The target is a DUF4919 domain-containing protein from Flavobacteriales.

Target sequence: MSENDKKLIPYFQSKDLKKSDYAEIIKISNASLKEFPLNLRVMNFLGYIYHLDGNEAMANKVSHNFYGLFSAIFSSGDGRDCKTGFHVISVSHEYVVMNMLELEIASQGLSGDCDYLSLPKDKYKLPGVYFNITKLKEKGFDF

Starting nanobody, numbered sequentially along the chain: DVQLQASGGGSVQAGGSLRLSCVASQNGILNYIVGWYRQVPGSQRERVALINFDFAIYAGSVEGRFTISRDNAKNSIYLQMNNLKPEDSAVYYCRATRGGIYWGQGTQVTVSS

Structure prediction before any mutation:
């Protein structure tokens, strides 16, 4: 987790964002995206903050990039099996997918060569979602 | 901002079927995460079904009986409800999400035993 991503955590968790925070959030978010341009969580948050700040041009630009990558993940598989798992390049993408689908995560782990995020058994018949981390995950790469 | 109009509710005997429809005011509903929620008096709205591209997720109580779909040409979202049970009685709401959350007005489904 980058230093810029650590600085964003209080804002991600805040229920009371203030207009005085927007400039700082935008600054940190753009710095984070220079470090990891495919950071879906930061893109989604930045798009929302630009919208709140009234900068619809930048909100639309960032949202276009977010939904483009989000759509690519969903087109890469069906998440139902290790062979057909959604392809991602970061574990953070897995959590963004689960959050956008409003799926609670019971646990995370490996199932064969795939990441597997399990669902609460008492809420869903679907037991979990499979993800495949792209070969950029060769040992030593962390985003 | 998108406006959603839900329809297709009604009364049906247990074992019957209904098809809910939700028409969006703007084209491009495919670019939204879309779903159906339901609410009985005194409870919070609960997710029934949600779809993004070809990935659909269902509440366990409806999986195998309900099917969510969309038709981009008609800018519409559907919920096919089969083998309906009295516990499926609720007000059903469609929802679309892209940056913001947009709700349709509810449509009542009543399933008699």
């Amino acid at each position: 987790m980058s230093e810029n991503d650590k600085k964003l955590i209080p804002y991600f968790q805040s229920k009371d964002l203030k207009k005085s925070d927007y400039a700082e959030i935008i600054k940190i978010s753009n710095a984070s995206l220079k470090e990891f341009p495919l950071n879906l969580r930061v893109m989604n948050f930045l798009g929302y903050i630009y919208h709140l700040d009234g900068n619809e041009a930048m909100a639309n630009k960032v949202s276009h990039n977010f939904y483009g990558l989000f759509s690519a993940i969903f087109s890469s598989g069906d998440g139902r099996d290790c062979k057909t798992g959604f392809h991602v390049i970061s574990v953070s993408h897995e959590y963004v997918v689960m959050n956008m689908l409003e799926l609670e995560i019971a646990s995370q782990g490996l199932s064969g060569d795939c990441d597997y995020l399990s669902l609460p058994k008492d809420k869903y018949k679907l037991p979990g979602v499979y993800f495949n981390i792209t070969k950029l995950k060769e040992k030593g790469f962390d985003f | 901002d998108v406006q959603l109009q839900a329809s297709g509710g009604g009364s049906v005997q247990a074992g019957g079927s209904l098809r809910l429809s939700c028409v969006a005011s703007q084209n491009g509903i495919l670019n939204y995460i879309v779903g159906w929620y339901r609410q009985v008096p005194g409870s919070q709205r609960e997710r029934v079904a949600l779809i993004n591209f070809d990935f659909a997720i269902y509440a366990g109580s409806v999986e195998g009986r309900f099917t969510i779909s969309r038709d981009n040409a008609k800018n519409s979202i559907y919920l096919q409800m089969n083998n309906l049970k009295p516990e499926d009685s609720a007000v059903y709401y469609c929802r679309a999400t892209r940056g913001g959350i947009y709700w349709g007005q509810g449509t009542q489904v009543t399933v008699s035993s």

All structures here are computed, and every effect comes from comparing modelled interfaces, not from measurement.

What does Ile33His + Phe55Asn do to the binder? These residues lie in CDR1 and CDR2, and their contacts are unknown because the starting design has no reliable pose. The pair is predicted to be deleterious. The variant cannot be placed with confidence either, so no contact explains the result.

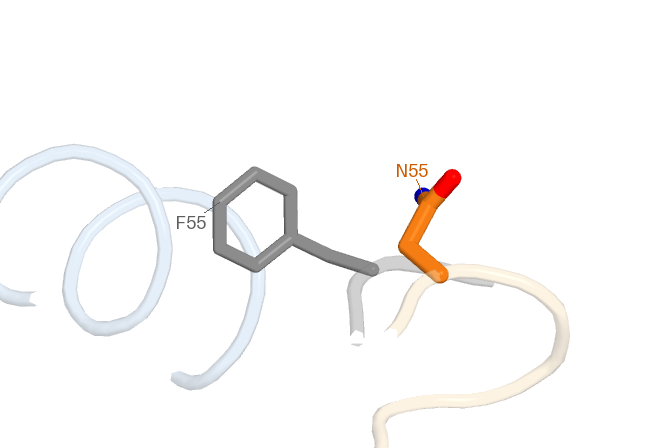
Phe55Asn, with the old binder overlaid on the new pose, the old side chain gray, the new one orange and no target residue (blue in other close-ups) near enough to draw. Only one of the repeated predictions is pictured each time, with dashes for its possible hydrogen bonds; the text counts only contacts that most of the models share.

How does Phe53His + Phe55Ile fare? Neither CDR2 phenylalanine has known partners in the starting design. The result is a predicted loss. The pose stays uncertain, and the two edits cannot be judged separately.

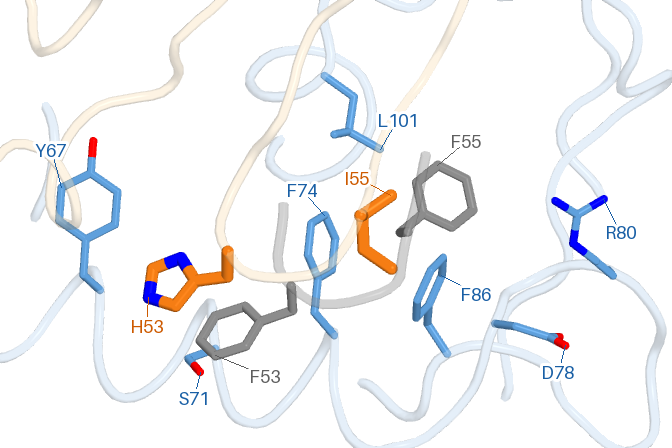
Phe53His + Phe55Ile, with target residues including Ser71, Phe74, Phe86 and Leu101.

What about Leu30Glu, which puts a charge in CDR1? The leucine's contacts are likewise unknown. This edit is expected to enhance affinity, and the variant becomes the current lead. It has a credible pose, yet Glu30 makes no consistent contact with the target, so any benefit is probably indirect.

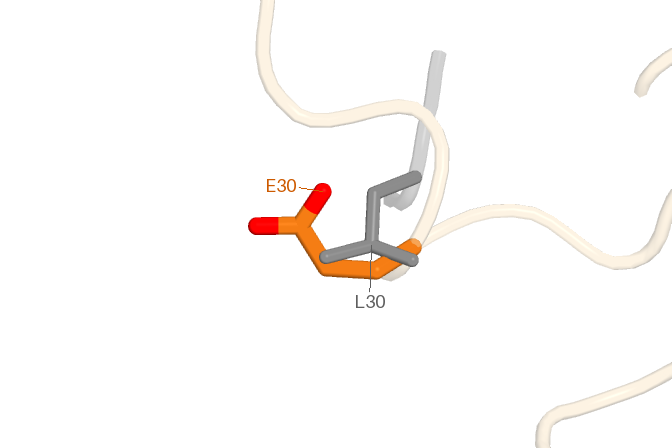
Leu30Glu, with no target residue near enough to draw.

Does Ile33Phe suit CDR1? In the current lead, the isoleucine rests against the target's Phe70 and Met100. The edit is predicted to be deleterious. The pose becomes unreliable, perhaps because a rigid ring fits this hydrophobic spot less well than a compact, branched side chain.

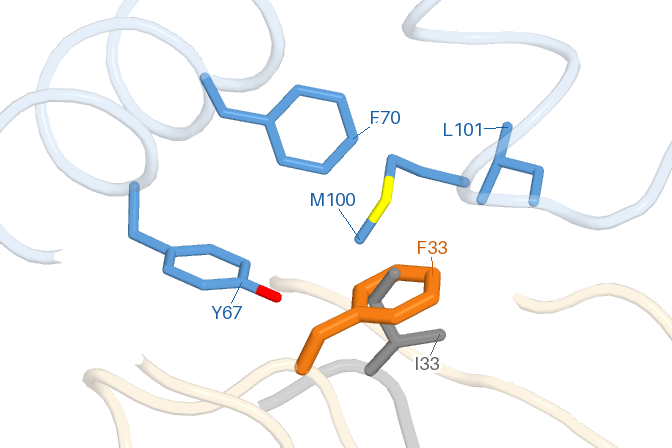
Ile33Phe, with target Tyr67, Phe70, Met100 and Leu101.

What follows from Leu50Arg + Phe53His in CDR2? The binder's Leu50 touches target Leu101, while its Phe53 lies against target Ser71 and Phe74. A large loss is predicted, and no dependable pose remains. Placing polar groups against a largely nonpolar surface is a plausible cause, though neither edit is isolated.

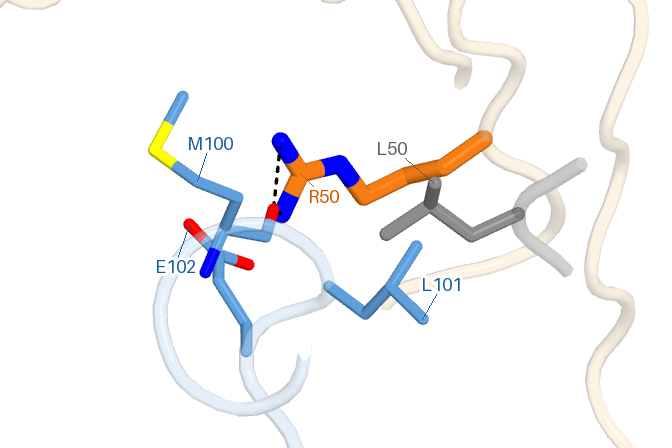
Leu50Arg, with target Met100, Leu101 and Glu102.

How does Leu50Tyr compare with the current lead? It replaces the same partner of target Leu101 with a hydroxyl-bearing ring. The edit is expected to reduce affinity sharply. With the pose again uncertain, the cause is unclear: either the ring's bulk or its hydroxyl could be responsible.

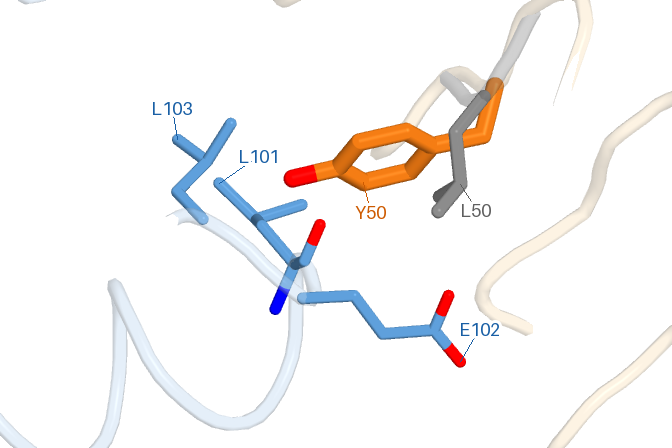
Leu50Tyr overlaid on the earlier design's pose, with target Leu101, Glu102 and Leu103.

What happens with Asn52Tyr? This small, polar CDR2 residue touches only Phe74 on the target. The edit brings a large predicted gain and joins Leu30Glu in the current lead. Tyr52 reaches target Phe70 and Ser71 as well as Phe74, so its ring probably covers this aromatic, helical patch better than an amide can.

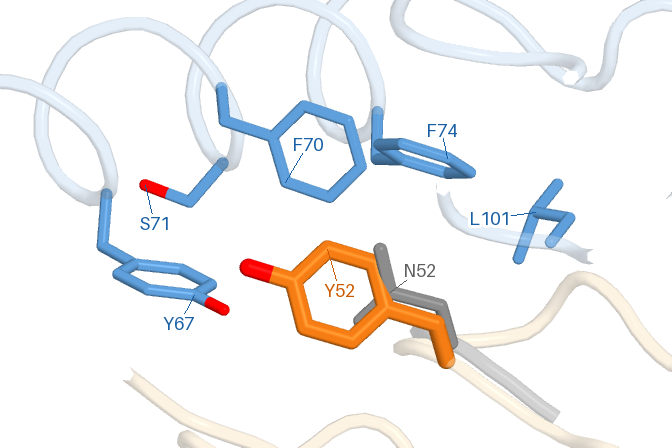
Asn52Tyr, with target residues including Phe70, Ser71 and Phe74.

Does the binder's Ile101Thr make a difference? This CDR3 isoleucine has no lasting contact with the target. The edit is predicted to be neutral and is not kept. Threonine also stays off the interface, which likely explains the tolerance.

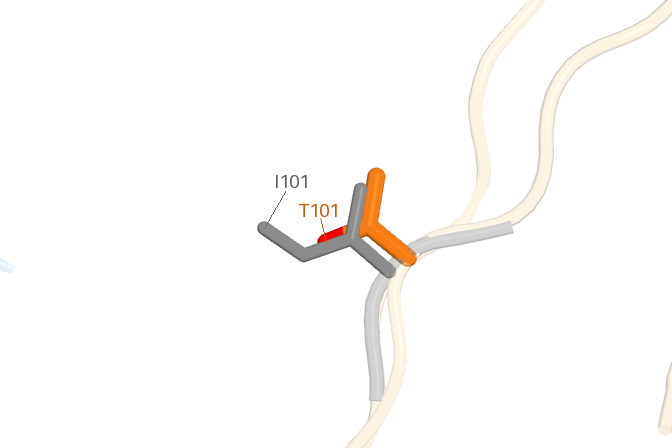
Binder Ile101Thr, with no target residue near enough to draw.

What is the effect of Leu50Tyr + Arg98His? Binder Leu50 still meets target Leu101, and Arg98 in CDR3 leans on target Tyr67. The combination is predicted to be strongly deleterious. Both contacts survive, and Tyr50 adds a hydrogen bond to the backbone of target Leu101. The binder's Arg47 loses its own bond to that backbone and its contact with target Tyr124, gaining a salt bridge to target Glu102, while binder Ile33 leaves target Phe70. Tyrosine may be displacing Arg47, although Arg98His could also contribute.

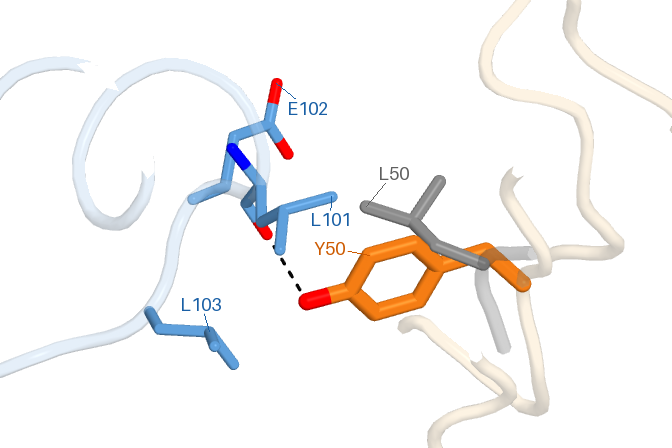
Leu50Tyr, with target Leu101, Glu102 and Leu103.

Where does Tyr52Phe + Arg95Glu take the design? Binder Tyr52 covers target Phe70, Ser71 and Phe74, and Arg95 in CDR3 forms a salt bridge with target Glu102. The predicted loss is large. Phe52 keeps the same partners, but Glu95 has no steady contact. Binder Tyr37 also loses its hydrogen bond to target Glu102, and binder Arg47 and Leu50 lose packing, though Phe53 picks up target Ser75. Reversing the charge beside an acidic target residue is the likelier cause.

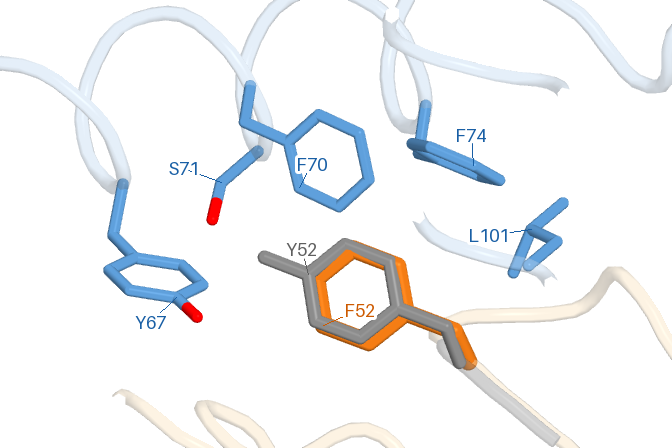
Tyr52Phe, with target residues including Phe70, Ser71 and Phe74.

How does the interface respond to Phe53Ala + Thr97Gln? Binder Phe53 sits against target Ser71 and Phe74, while Thr97 in CDR3 only grazes target Tyr67. The pair is predicted to be neutral, and the current lead stands. Ala53 just brushes target Phe74, and Gln97 lightly touches target Tyr67 and Met100. The ring at 53 may be dispensable with Tyr52 next door, unless the glutamine offsets its removal.

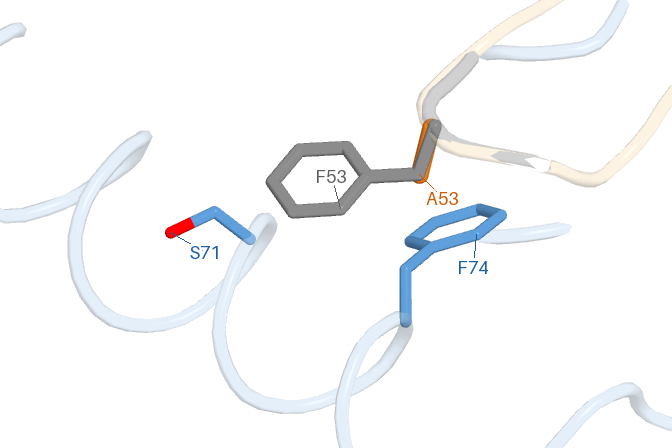
Phe53Ala, with target Ser71 and Phe74.

What comes of Ala56Ile + Ile57Val in CDR2? The backbone of binder Ala56 hydrogen-bonds to target Arg80, and Ile57 nestles against target Leu103, Tyr124 and Leu126. Together the edits are expected to enhance affinity, and both enter the current lead. Ile56 keeps the backbone bond, while Val57 retains only target Leu103 and Tyr124. Binder Arg47 shifts its packing from target Tyr124 to Glu102, and binder Tyr52 lets go of target Ser71. These contacts do not explain the gain or assign it to either edit.

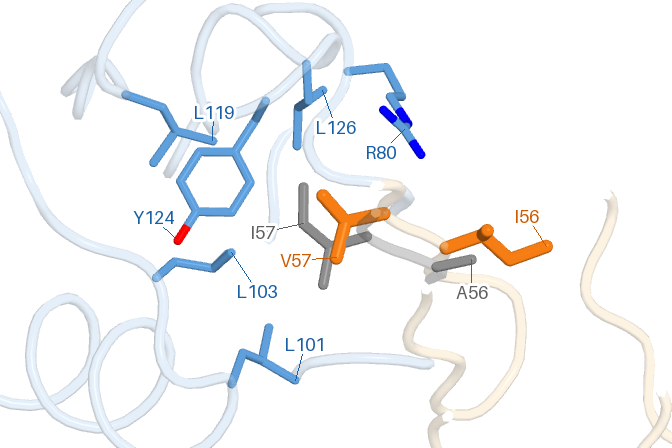
Ala56Ile + Ile57Val, with target residues including Arg80, Leu103, Tyr124 and Leu126.

What does Arg95Tyr do by itself? The binder's arginine pairs with target Glu102. Affinity is expected to fall steeply. Tyr95 finds no stable partner, and since glutamate here also accompanied a large predicted loss, the salt bridge appears to be what matters.

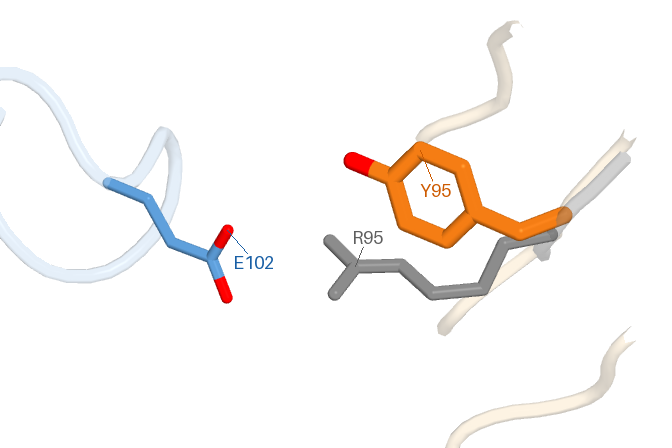
Arg95Tyr, with target Glu102.

How does the binder fare with Leu50Phe + Ile101Thr? Its Leu50 contacts target Leu101, and its own Ile101 remains off the interface. The pair is predicted to be beneficial and is carried forward. Phe50 spans target Leu101 and Leu103, although binder Ile33, Arg47 and Phe55 lose packing against target Phe70, Glu102 and Leu103, respectively. Thr101 still has no steady partner and was neutral alone in an earlier lead, so Phe50 probably supplies the gain. That suggests tyrosine's problem here was its hydroxyl rather than its ring.

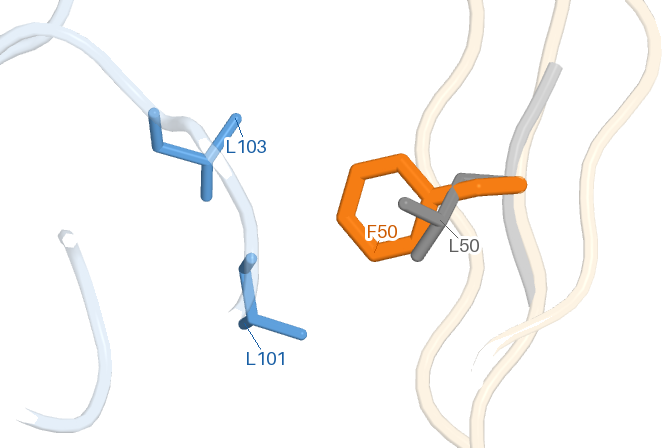
Leu50Phe, with target Leu101 and Leu103.

Does Ile56Trp change anything? The binder's isoleucine meets target Arg80 through a backbone hydrogen bond. The edit is predicted to be neutral and is left out. Trp56 keeps that bond and adds side-chain contact with the arginine. Alanine, isoleucine and tryptophan all preserve the bond, suggesting that the backbone does most of the work here.

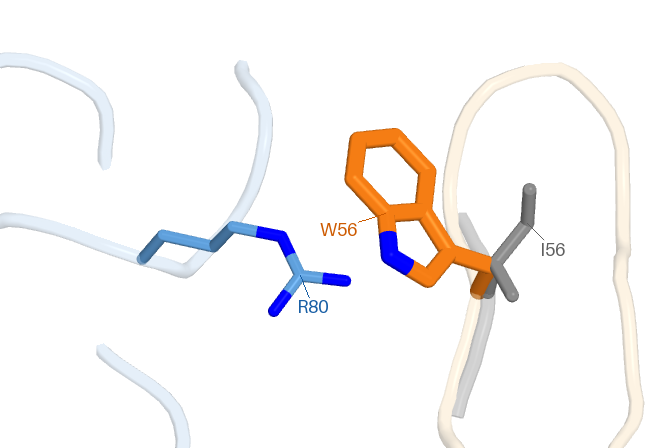
Ile56Trp, with target Arg80.

The best design overall carries Leu30Glu + Leu50Phe + Asn52Tyr + Ala56Ile + Ile57Val + Ile101Thr. It has a confidently modelled interface and a large predicted gain over the start.

Final sequence: DVQLQASGGGSVQAGGSLRLSCVASQNGIENYIVGWYRQVPGSQRERVAFIYFDFIVYAGSVEGRFTISRDNAKNSIYLQMNNLKPEDSAVYYCRATRGGTYWGQGTQVTVSS

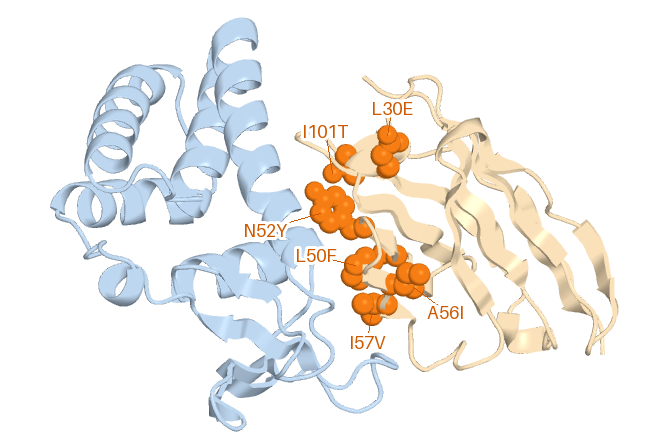
The final complex, with the target pale blue, the binder pale orange and side chains that differ from the start as orange spheres.

For this target, the predictions favor a hydrophobic center supplied mainly by CDR2. Binder position 52 benefits from a ring, with tyrosine covering target Phe70 and Phe74. Position 50 prefers a nonpolar side chain, with phenylalanine bridging target Leu101 and Leu103. Around them, binder Ile33 meets target Leu101, Phe55 lies among target Phe74, Phe86, Leu101 and Leu126, and Val57 touches target Tyr124 and Leu126.

The predictions also favor keeping the binder's Arg95 paired with target Glu102. In the final model, framework residues Tyr37 and Arg47 add hydrogen bonds around that glutamate, and binder Arg98 rests on target Tyr67. The backbone of binder residues 56, 58, 60 and 99 bonds to target Arg80, Lys125, Lys123 and Tyr67, respectively. Binder positions 56 and 101, and possibly 53, leave room for variation. The predictions argue against removing the positive charge at binder position 95, placing tyrosine or probably arginine at 50, and putting an aromatic ring at 33.